# An antibody Fv against a mayfly coiled-coil-helix protein

The target is coiled-coil-helix-coiled-coil-helix domain-containing protein 7 from Cloeon dipterum, possibly a single domain of it.

Target sequence: MRNDPAKLTSEYNNPCLKEQELSFKCMHDNNFDRDSCTNVFKNYQVCKEFWNHIKVQRRRDGIKPYMPPPEERDQIKSDYLNSRKKW

Starting Fv: VH: QVQLLESGGKLVKPGGSLRLSCAASGFTFSKYDMIWIRQAPGKGLEWISYIDGDGSNIIYADSLMGRFTISRDNAKNSLYLQMNSLRTEDTAVYYCAREINLEEIFEGSTEISGHWGQGTLVTVSS VL: DIVMTQSPLSLPVTPGEPASISCRSSQSLRDSYGLTGLEWYLQKPGQSPQLLIYLAFINASGVPDRFSGSGSGTDFTLKISRVEAEDAGVYYCMQDLTGRYTFGGGTKVEIK

HC and LC mark the binder's heavy and light chains, each numbered sequentially; unmarked residues in contacts belong to the target. Every structure and effect on binding here comes from computation, not experiment.

The starting Fv lies across the target's helices and C-terminal tail. HC Phe106, LC Tyr33 and LC Leu35 gather around target Phe50 and Tyr80. CDR-L2 follows the helix bearing Asn39, Lys42 and Val46, while CDR-H2 and CDR-L3 meet the tail between Arg84 and Trp87. Each mutant is compared with the parent sequence, the best design so far.

## CDR-H3 and CDR-L1 at the helical face

HC p.Glu107Ser shortens a glutamate that only grazes target Lys18. The variant is predicted to bring no gain and no loss, and the parent sequence stays. The serine makes a backbone hydrogen bond with Lys18, while LC Leu35 loses Val46. The acidic side chain appears to contribute little.

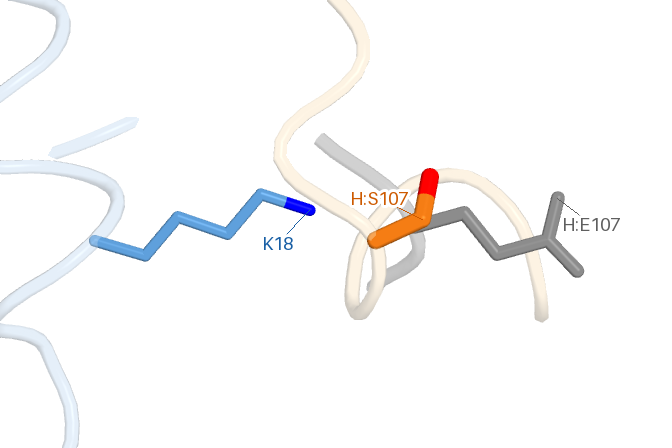
HC p.Glu107Ser beside target Lys18, with the old side chain gray, the new one orange and target residues blue. Here and below, any dashes link polar atoms that lie close in one sampled model; the description keeps to bonds found in a majority of the models.

Next is HC p.Glu103Trp with LC p.Asp31Met/p.Tyr54Leu/p.Asn59Gln. HC Glu103 rests on Leu81, and LC Asp31 packs and hydrogen-bonds with Tyr80 and salt-bridges Arg84. LC Tyr54 has no stable contact, and LC Asn59 hydrogen-bonds with Asn39 and Lys42. Introducing these mutations sharply lowers predicted affinity. No reliable pose emerges. Losing the aspartate's polar bonds is one plausible cause among several.

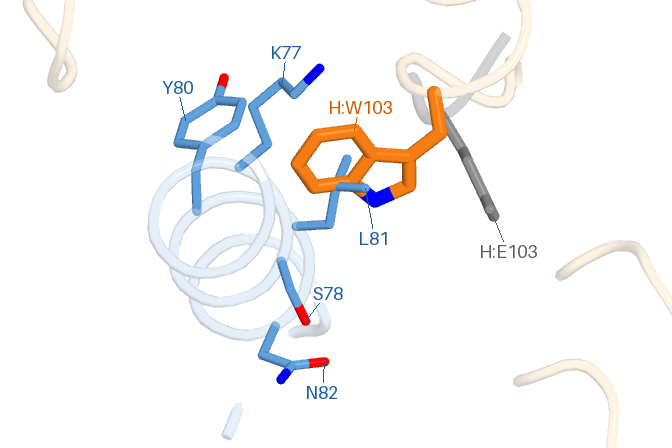
HC p.Glu103Trp overlaid on the parent pose, near target Lys77, Tyr80 and Leu81.

LC p.Asp31Tyr alone replaces that partner of Tyr80 and Arg84. Predicted recognition of the target is poorer than in the parent sequence, and the binding mode is uncertain. Tyrosine is bulkier and cannot form the salt bridge, which suggests that a small carboxylate suits this spot.

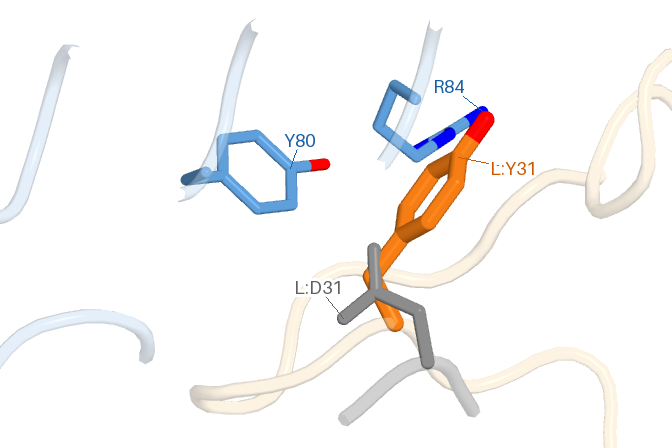
LC p.Asp31Tyr overlaid on the parent pose, with target Tyr80 and Arg84.

HC p.Asn57Val/p.Glu103Ala/p.Phe106Arg comes with LC p.Leu55Ala. HC Asn57 bonds to the Lys86 backbone, HC Glu103 touches Leu81 and LC Leu55 touches Val46. HC Phe106 nestles among Phe50, Lys77, Tyr80 and Leu81. This mutant is classed as strongly affinity-reducing in the prediction, with no dependable pose. A positive charge in a largely hydrophobic pocket beside a lysine is the leading suspect, though it is not tested alone.

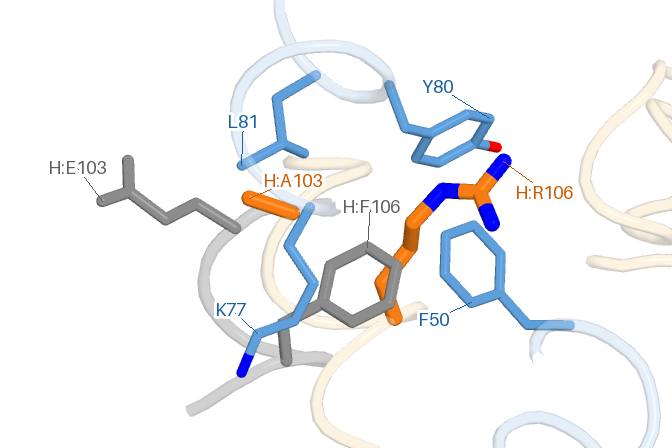
HC p.Phe106Arg/p.Glu103Ala overlaid on the parent pose, with target Phe50, Lys77, Tyr80 and Leu81.

## The light-chain loops and the Phe50 patch

HC p.Ser113Asp is combined with LC p.Gly37Phe/p.Ile58Leu/p.Tyr101Gln. HC Ser113 has no steady partner, LC Gly37 brushes Arg84, LC Ile58 packs against Lys42 and Val46, and LC Tyr101 against Lys86. After these mutations, the binder is predicted to hold the target more tightly, and this becomes the parent sequence.

LC Phe37 now lies against Arg84, and LC Leu58 against Asn39, Lys42 and Asn43. HC Asp113 and LC Gln101 make no stable contact, and CDR-H2 also lets go of Lys86. An aromatic ring is a good partner for arginine's flat guanidinium group, so the new packing may outweigh those losses, but the credit cannot be divided.

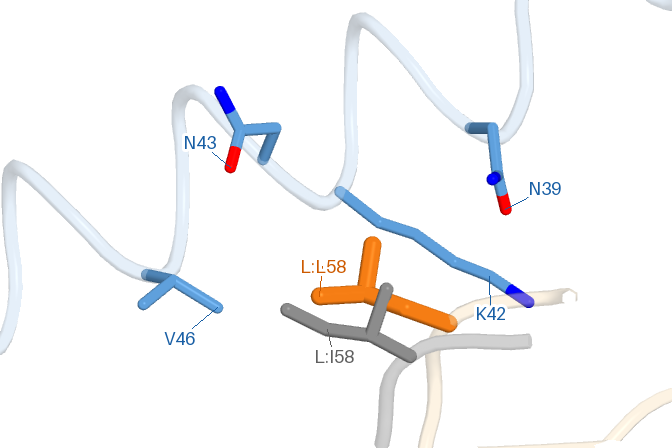
LC p.Ile58Leu among target Asn39, Lys42, Asn43 and Val46.

HC p.Phe106Tyr adds a hydroxyl to the ring held by Phe50, Lys77, Tyr80 and Leu81. The variant is dropped, as its predicted binding is far worse. The model finds no convincing pose. The pocket probably lacks room or a bonding partner for a buried hydroxyl, consistent with the earlier result for the arginine-containing mutant.

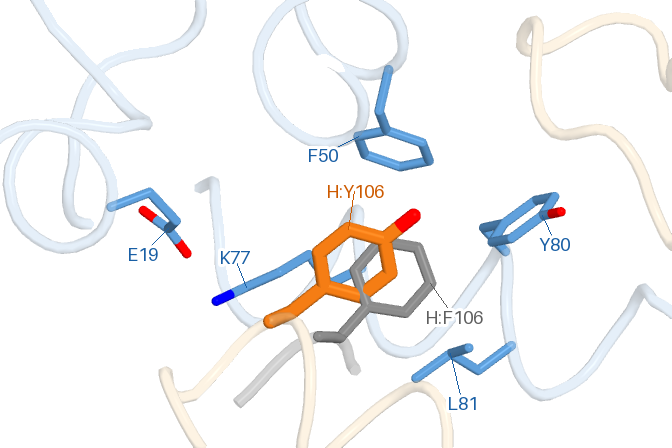
HC p.Phe106Tyr with target Glu19, Phe50, Lys77, Tyr80 and Leu81.

LC p.Phe57Leu changes a residue whose contact is a backbone hydrogen bond with Lys42. Introducing it raises predicted affinity, and it joins the parent sequence. Leucine keeps the bond and also packs on Lys42. LC Gly69 gains a backbone hydrogen bond to that lysine, and LC Asp96 a salt bridge to Arg84. The smaller side chain may let the loop settle closer to the helix.

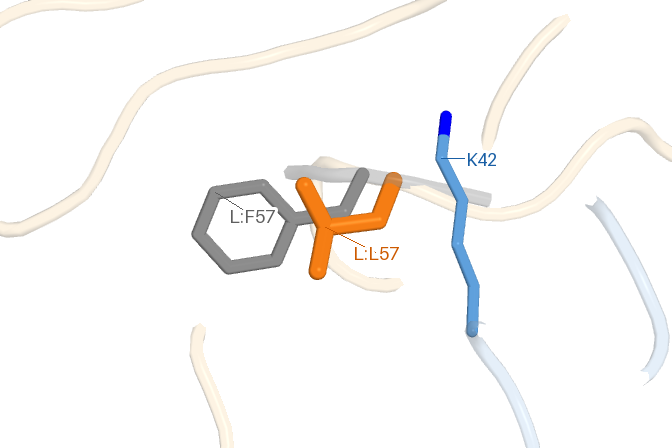
LC p.Phe57Leu beside target Lys42.

LC p.Phe37Ile/p.Leu58Tyr alters the ring on Arg84 and the leucine on Asn39, Lys42 and Asn43. Modelled recognition is poorer than in the parent sequence. LC Ile37 still touches Arg84, but the pose shifts, with LC Tyr58 packing on Gln45 and Val46 and hydrogen-bonding to Glu49.

The heavy chain picks up Lys86 again, while the LC Arg30 salt bridge to Glu49, the LC Leu57 bond to Lys42 and HC Leu102 packing on Leu81 disappear. The larger tyrosine may gain its contacts by displacing more useful ones.

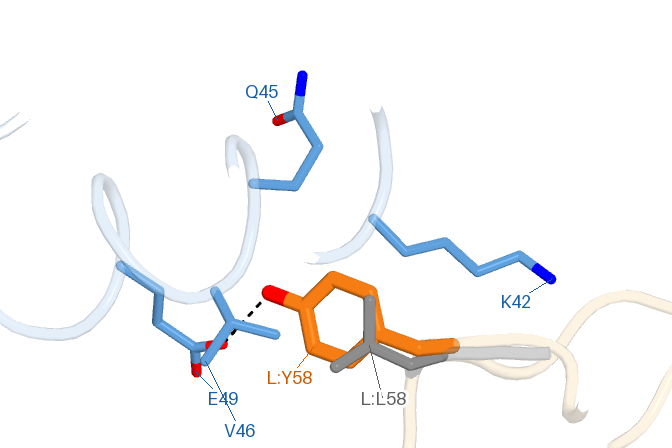
LC p.Leu58Tyr, with the parent binder overlaid on the mutant pose, near target Lys42, Gln45, Val46 and Glu49.

## CDR-L1 and its neighbours around Tyr80

HC p.Asn57Ser/p.Glu103Val/p.Thr110Glu accompanies LC p.Tyr33Phe. HC Asn57 and HC Thr110 skim Trp87 and Asn43 respectively, HC Glu103 rests on Leu81, and LC Tyr33 packs on Phe50, Ile54 and Tyr80. The predicted classification is strongly affinity-reducing.

HC Val103 and LC Phe33 keep their packing, HC Ser57 bonds to the Lys86 backbone, and HC Glu110 has no steady partner. Despite small gains elsewhere, the salt bridges from LC Arg30 to Glu49 and LC Asp96 to Arg84 vanish. That may contribute, but the contacts do not readily explain so large a fall.

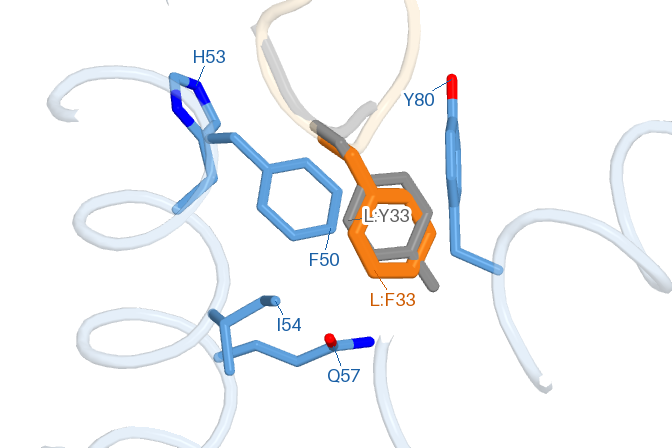
LC p.Tyr33Phe among target Phe50, His53, Ile54, Gln57 and Tyr80.

HC p.Ile105Glu is paired with LC p.Tyr33Leu/p.Phe37Ser/p.Asn59Arg. HC Ile105 grazes Asn43, LC Tyr33 covers Phe50, Ile54 and Tyr80, LC Phe37 meets Arg84, and LC Asn59 has a backbone bond with Asn39. The binder is now expected to hold on far more loosely than the parent sequence. Its placement is unresolved. Removing both rings probably costs packing, and the new charges could add to the damage.

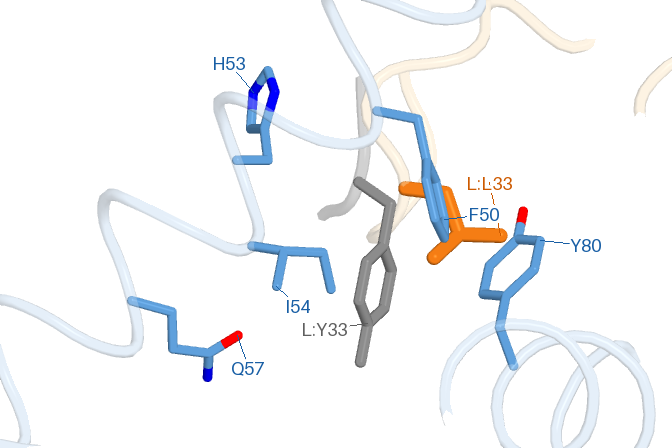
LC p.Tyr33Leu overlaid on the parent pose, with target Phe50, Ile54 and Tyr80.

HC p.Glu103Ser with LC p.Tyr33Phe revisits the Leu81 contact and the ring on Phe50, Ile54 and Tyr80. The variant shows neither gain nor loss in predicted binding and is not carried forward. Phenylalanine preserves the packing, serine scarcely reaches Leu81, and LC Asp31 gains packing on Tyr80. The tyrosine hydroxyl looks dispensable, so its removal alone is unlikely to explain the earlier large drop.

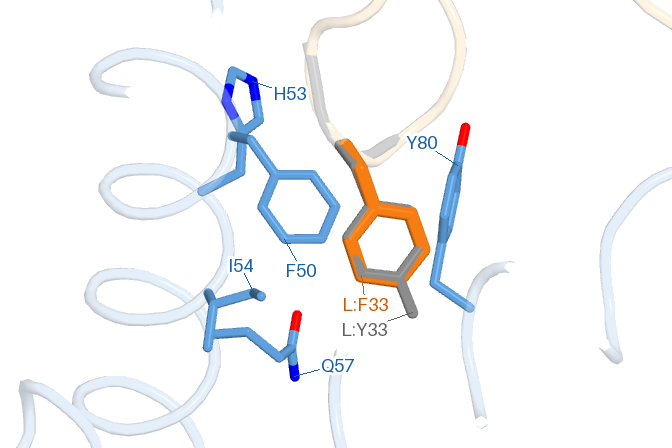
LC p.Tyr33Phe facing target Phe50, Ile54 and Tyr80.

LC p.Asp31Met/p.Tyr33His replaces both the aspartate that hydrogen-bonds to Tyr80 and the neighbouring ring. Introducing the pair greatly lowers computed affinity, leaving no trustworthy pose. Methionine is a poor hydrogen-bond partner and histidine is smaller and more polar than tyrosine, so either could loosen the grip around Tyr80.

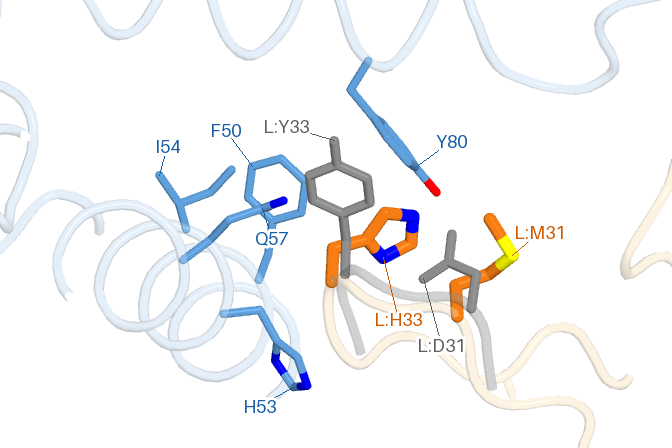
LC p.Tyr33His/p.Asp31Met overlaid on the parent pose, near target Phe50, Ile54 and Tyr80.

LC p.Asp31Thr/p.Gly99Ser changes the same Tyr80 partner and a glycine lightly touching Lys85 and Trp87. Predicted recognition is much poorer than in the parent sequence. The binder adopts a different pose, with LC Thr31 making no stable contact and LC Ser99 packing and hydrogen-bonding with Lys7, near the target's N-terminus. Losing the carboxylate or the glycine's flexibility may undermine the original arrangement.

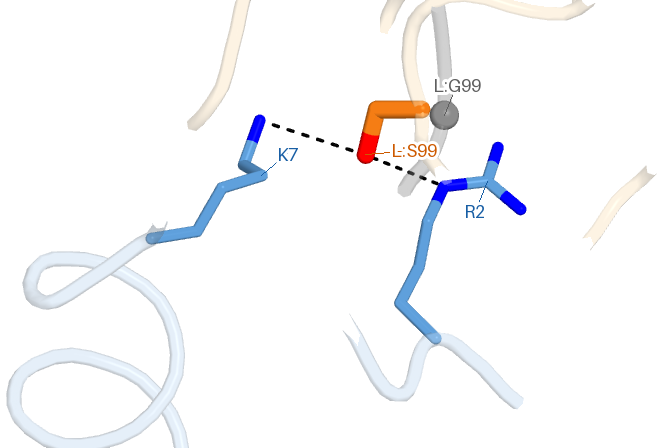
LC p.Gly99Ser, with the parent binder overlaid on the mutant pose, near target Arg2 and Lys7.

## The CDR3 loops and the C-terminal tail

HC p.Glu103Ser/p.Gly114Ser changes the glutamate on Leu81 and a glycine with no steady target contact. The mutant is classed as affinity-enhancing in the prediction and becomes the parent sequence.

HC Ser103 only brushes Leu81, and HC Ser114 has no stable partner. HC Ile59 gains packing on Lys85, while LC Leu57 loses its Lys42 packing and LC Asp96 its Arg84 salt bridge. These contacts do not explain the gain. An effect on CDR-H3 shape is possible, but neither serine is tested alone.

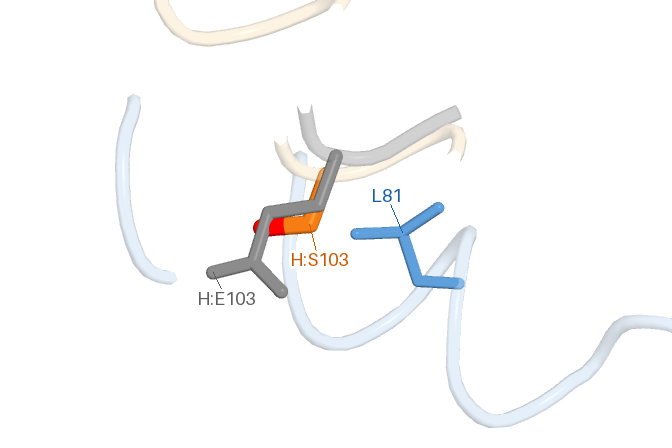
HC p.Glu103Ser beside target Leu81.

In LC p.Ser32Tyr/p.Leu35Tyr/p.Asn59Asp/p.Gly99Arg, the old Ser32 skims His53 and Gln57, and Leu35 packs on Phe50 and Tyr80. LC Asn59 bonds with Asn39, and LC Gly99 grazes Lys85. After these mutations, the modelled hold is looser than that of the parent sequence.

LC Tyr32 packs on Gln57 and bonds to Arg60, LC Tyr35 adds Val46, and LC Asp59 adds packing on Asn39. LC Asp96 regains its Arg84 salt bridge, but LC Arg99 sits near that same positive residue, and HC Tyr50, Ile59 and Glu99 all lose Lys85. Repulsion may be unsettling the basic tail.

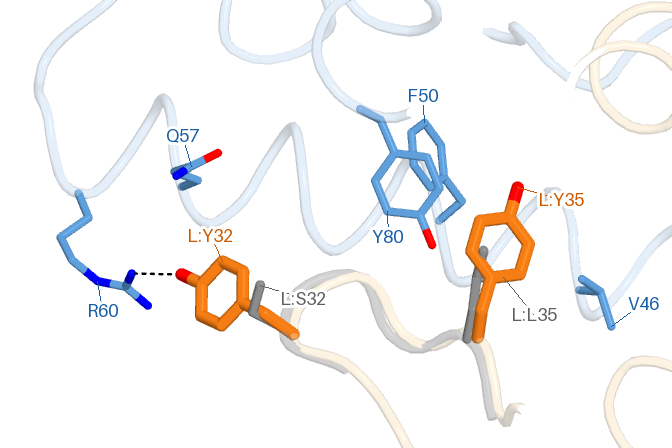
LC p.Leu35Tyr/p.Ser32Tyr with target Val46, Phe50, Gln57, Arg60 and Tyr80.

LC p.Arg100Pro replaces an arginine lying against Trp87. The variant is set aside, being predicted to bind worse. Proline makes no lasting contact, and HC Ile59 loses Lys85. A long side chain probably serves the indole better, and proline may also constrain the loop.

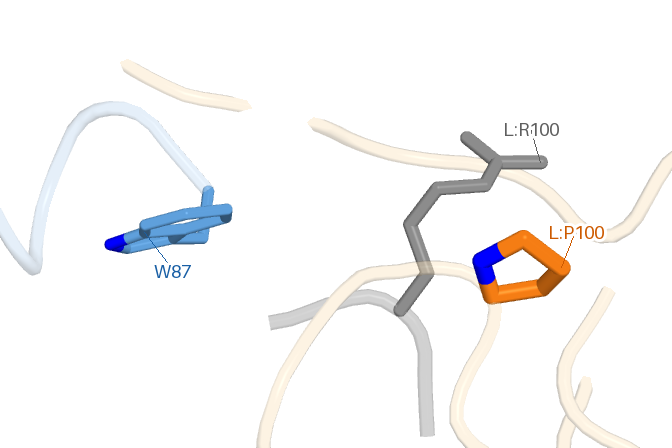
LC p.Arg100Pro beside target Trp87.

LC p.Ser32Gly/p.Leu35Phe/p.Phe37Leu/p.Asp96Glu alters the light touch on His53 and Gln57, the leucine on Phe50 and Tyr80, and the ring on Arg84. It also lengthens the aspartate that salt-bridges Lys85 and has a backbone bond with Arg84. Introducing the set lowers predicted affinity.

LC Gly32 and LC Leu37 keep similar contacts, and LC Phe35 adds Val46. LC Glu96 retains the backbone bond but loses the salt bridge. HC Tyr50, Ile59 and Glu99 also release Lys85, with HC Tyr50 moving to Trp87. The longer acid may fit the lysine's site poorly.

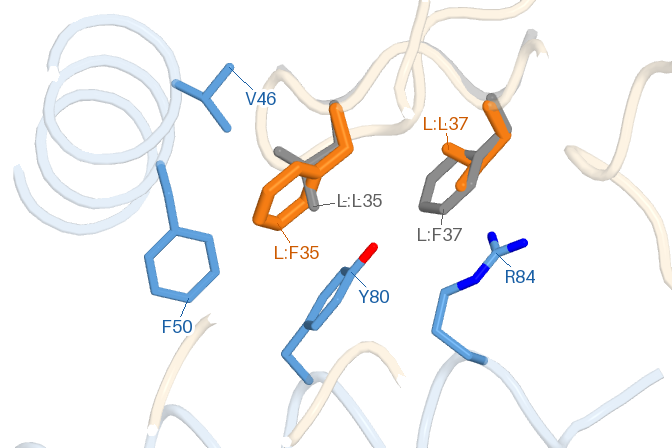
LC p.Leu35Phe/p.Phe37Leu with target Val46, Phe50, Tyr80 and Arg84.

LC p.Leu97Asp puts a charge on a residue that has a backbone hydrogen bond with Arg84. Computed recognition is poorer than in the parent sequence. The aspartate finds no steady partner. LC Asp31 gains a salt bridge to Arg84, but HC Tyr50, Asn57 and Ile59 lose Lys85. Leucine may support the loop shape that positions the tail, a role that extra negative charge does not fill.

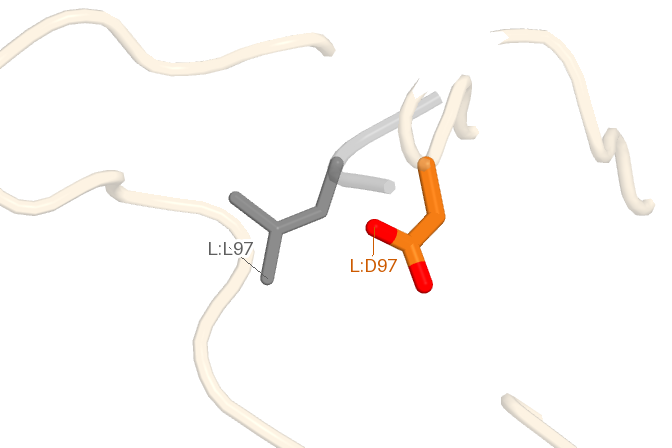
LC p.Leu97Asp, with no target residue near enough to draw.

## The assembled interface

The best design carries HC p.Glu103Ser/p.Ser113Asp/p.Gly114Ser and LC p.Gly37Phe/p.Phe57Leu/p.Ile58Leu/p.Tyr101Gln. It is predicted to bind far better than the start, with a confidently modelled interface.

Final Fv: VH: QVQLLESGGKLVKPGGSLRLSCAASGFTFSKYDMIWIRQAPGKGLEWISYIDGDGSNIIYADSLMGRFTISRDNAKNSLYLQMNSLRTEDTAVYYCAREINLSEIFEGSTEIDSHWGQGTLVTVSS VL: DIVMTQSPLSLPVTPGEPASISCRSSQSLRDSYGLTFLEWYLQKPGQSPQLLIYLALLNASGVPDRFSGSGSGTDFTLKISRVEAEDAGVYYCMQDLTGRQTFGGGTKVEIK

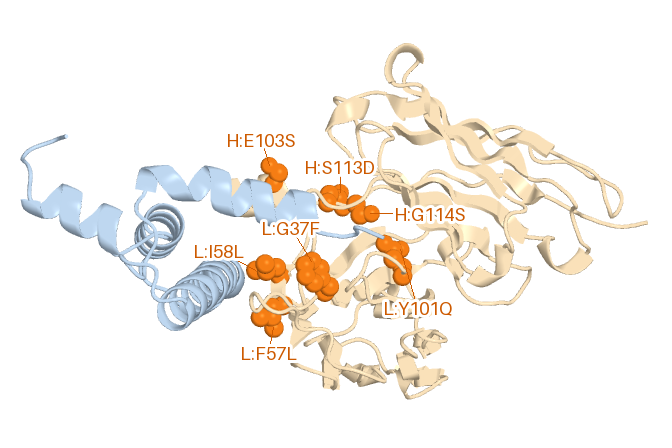
The final complex, with the target pale blue, the binder pale orange and side chains that differ from the start as orange spheres.

The predictions favor hydrophobic packing around target Phe50 and Tyr80: phenylalanine at HC 106, tyrosine or phenylalanine at LC 33, and leucine at LC 35. Aspartate at LC 31 supplies a hydrogen bond to Tyr80, and every mutant replacing it fares worse. Along the Asn39 to Asn43 stretch, they favor leucine at LC 57 and, less directly, at LC 58.

On the tail, the favored arrangement places LC Phe37 against Arg84, LC Leu97 at its backbone bond with Arg84, and LC Arg100 against Trp87. LC Asp96 and HC Glu99 pair with Lys85, supported by CDR-H2.

The predictions argue against a hydroxyl at HC 106, aspartate at LC 97 and proline at LC 100, and more tentatively against charge at HC 106 or a positive side chain near Arg84. Larger rings that add helix contacts bring no predicted benefit in mutants that also shift the pose or release Lys85.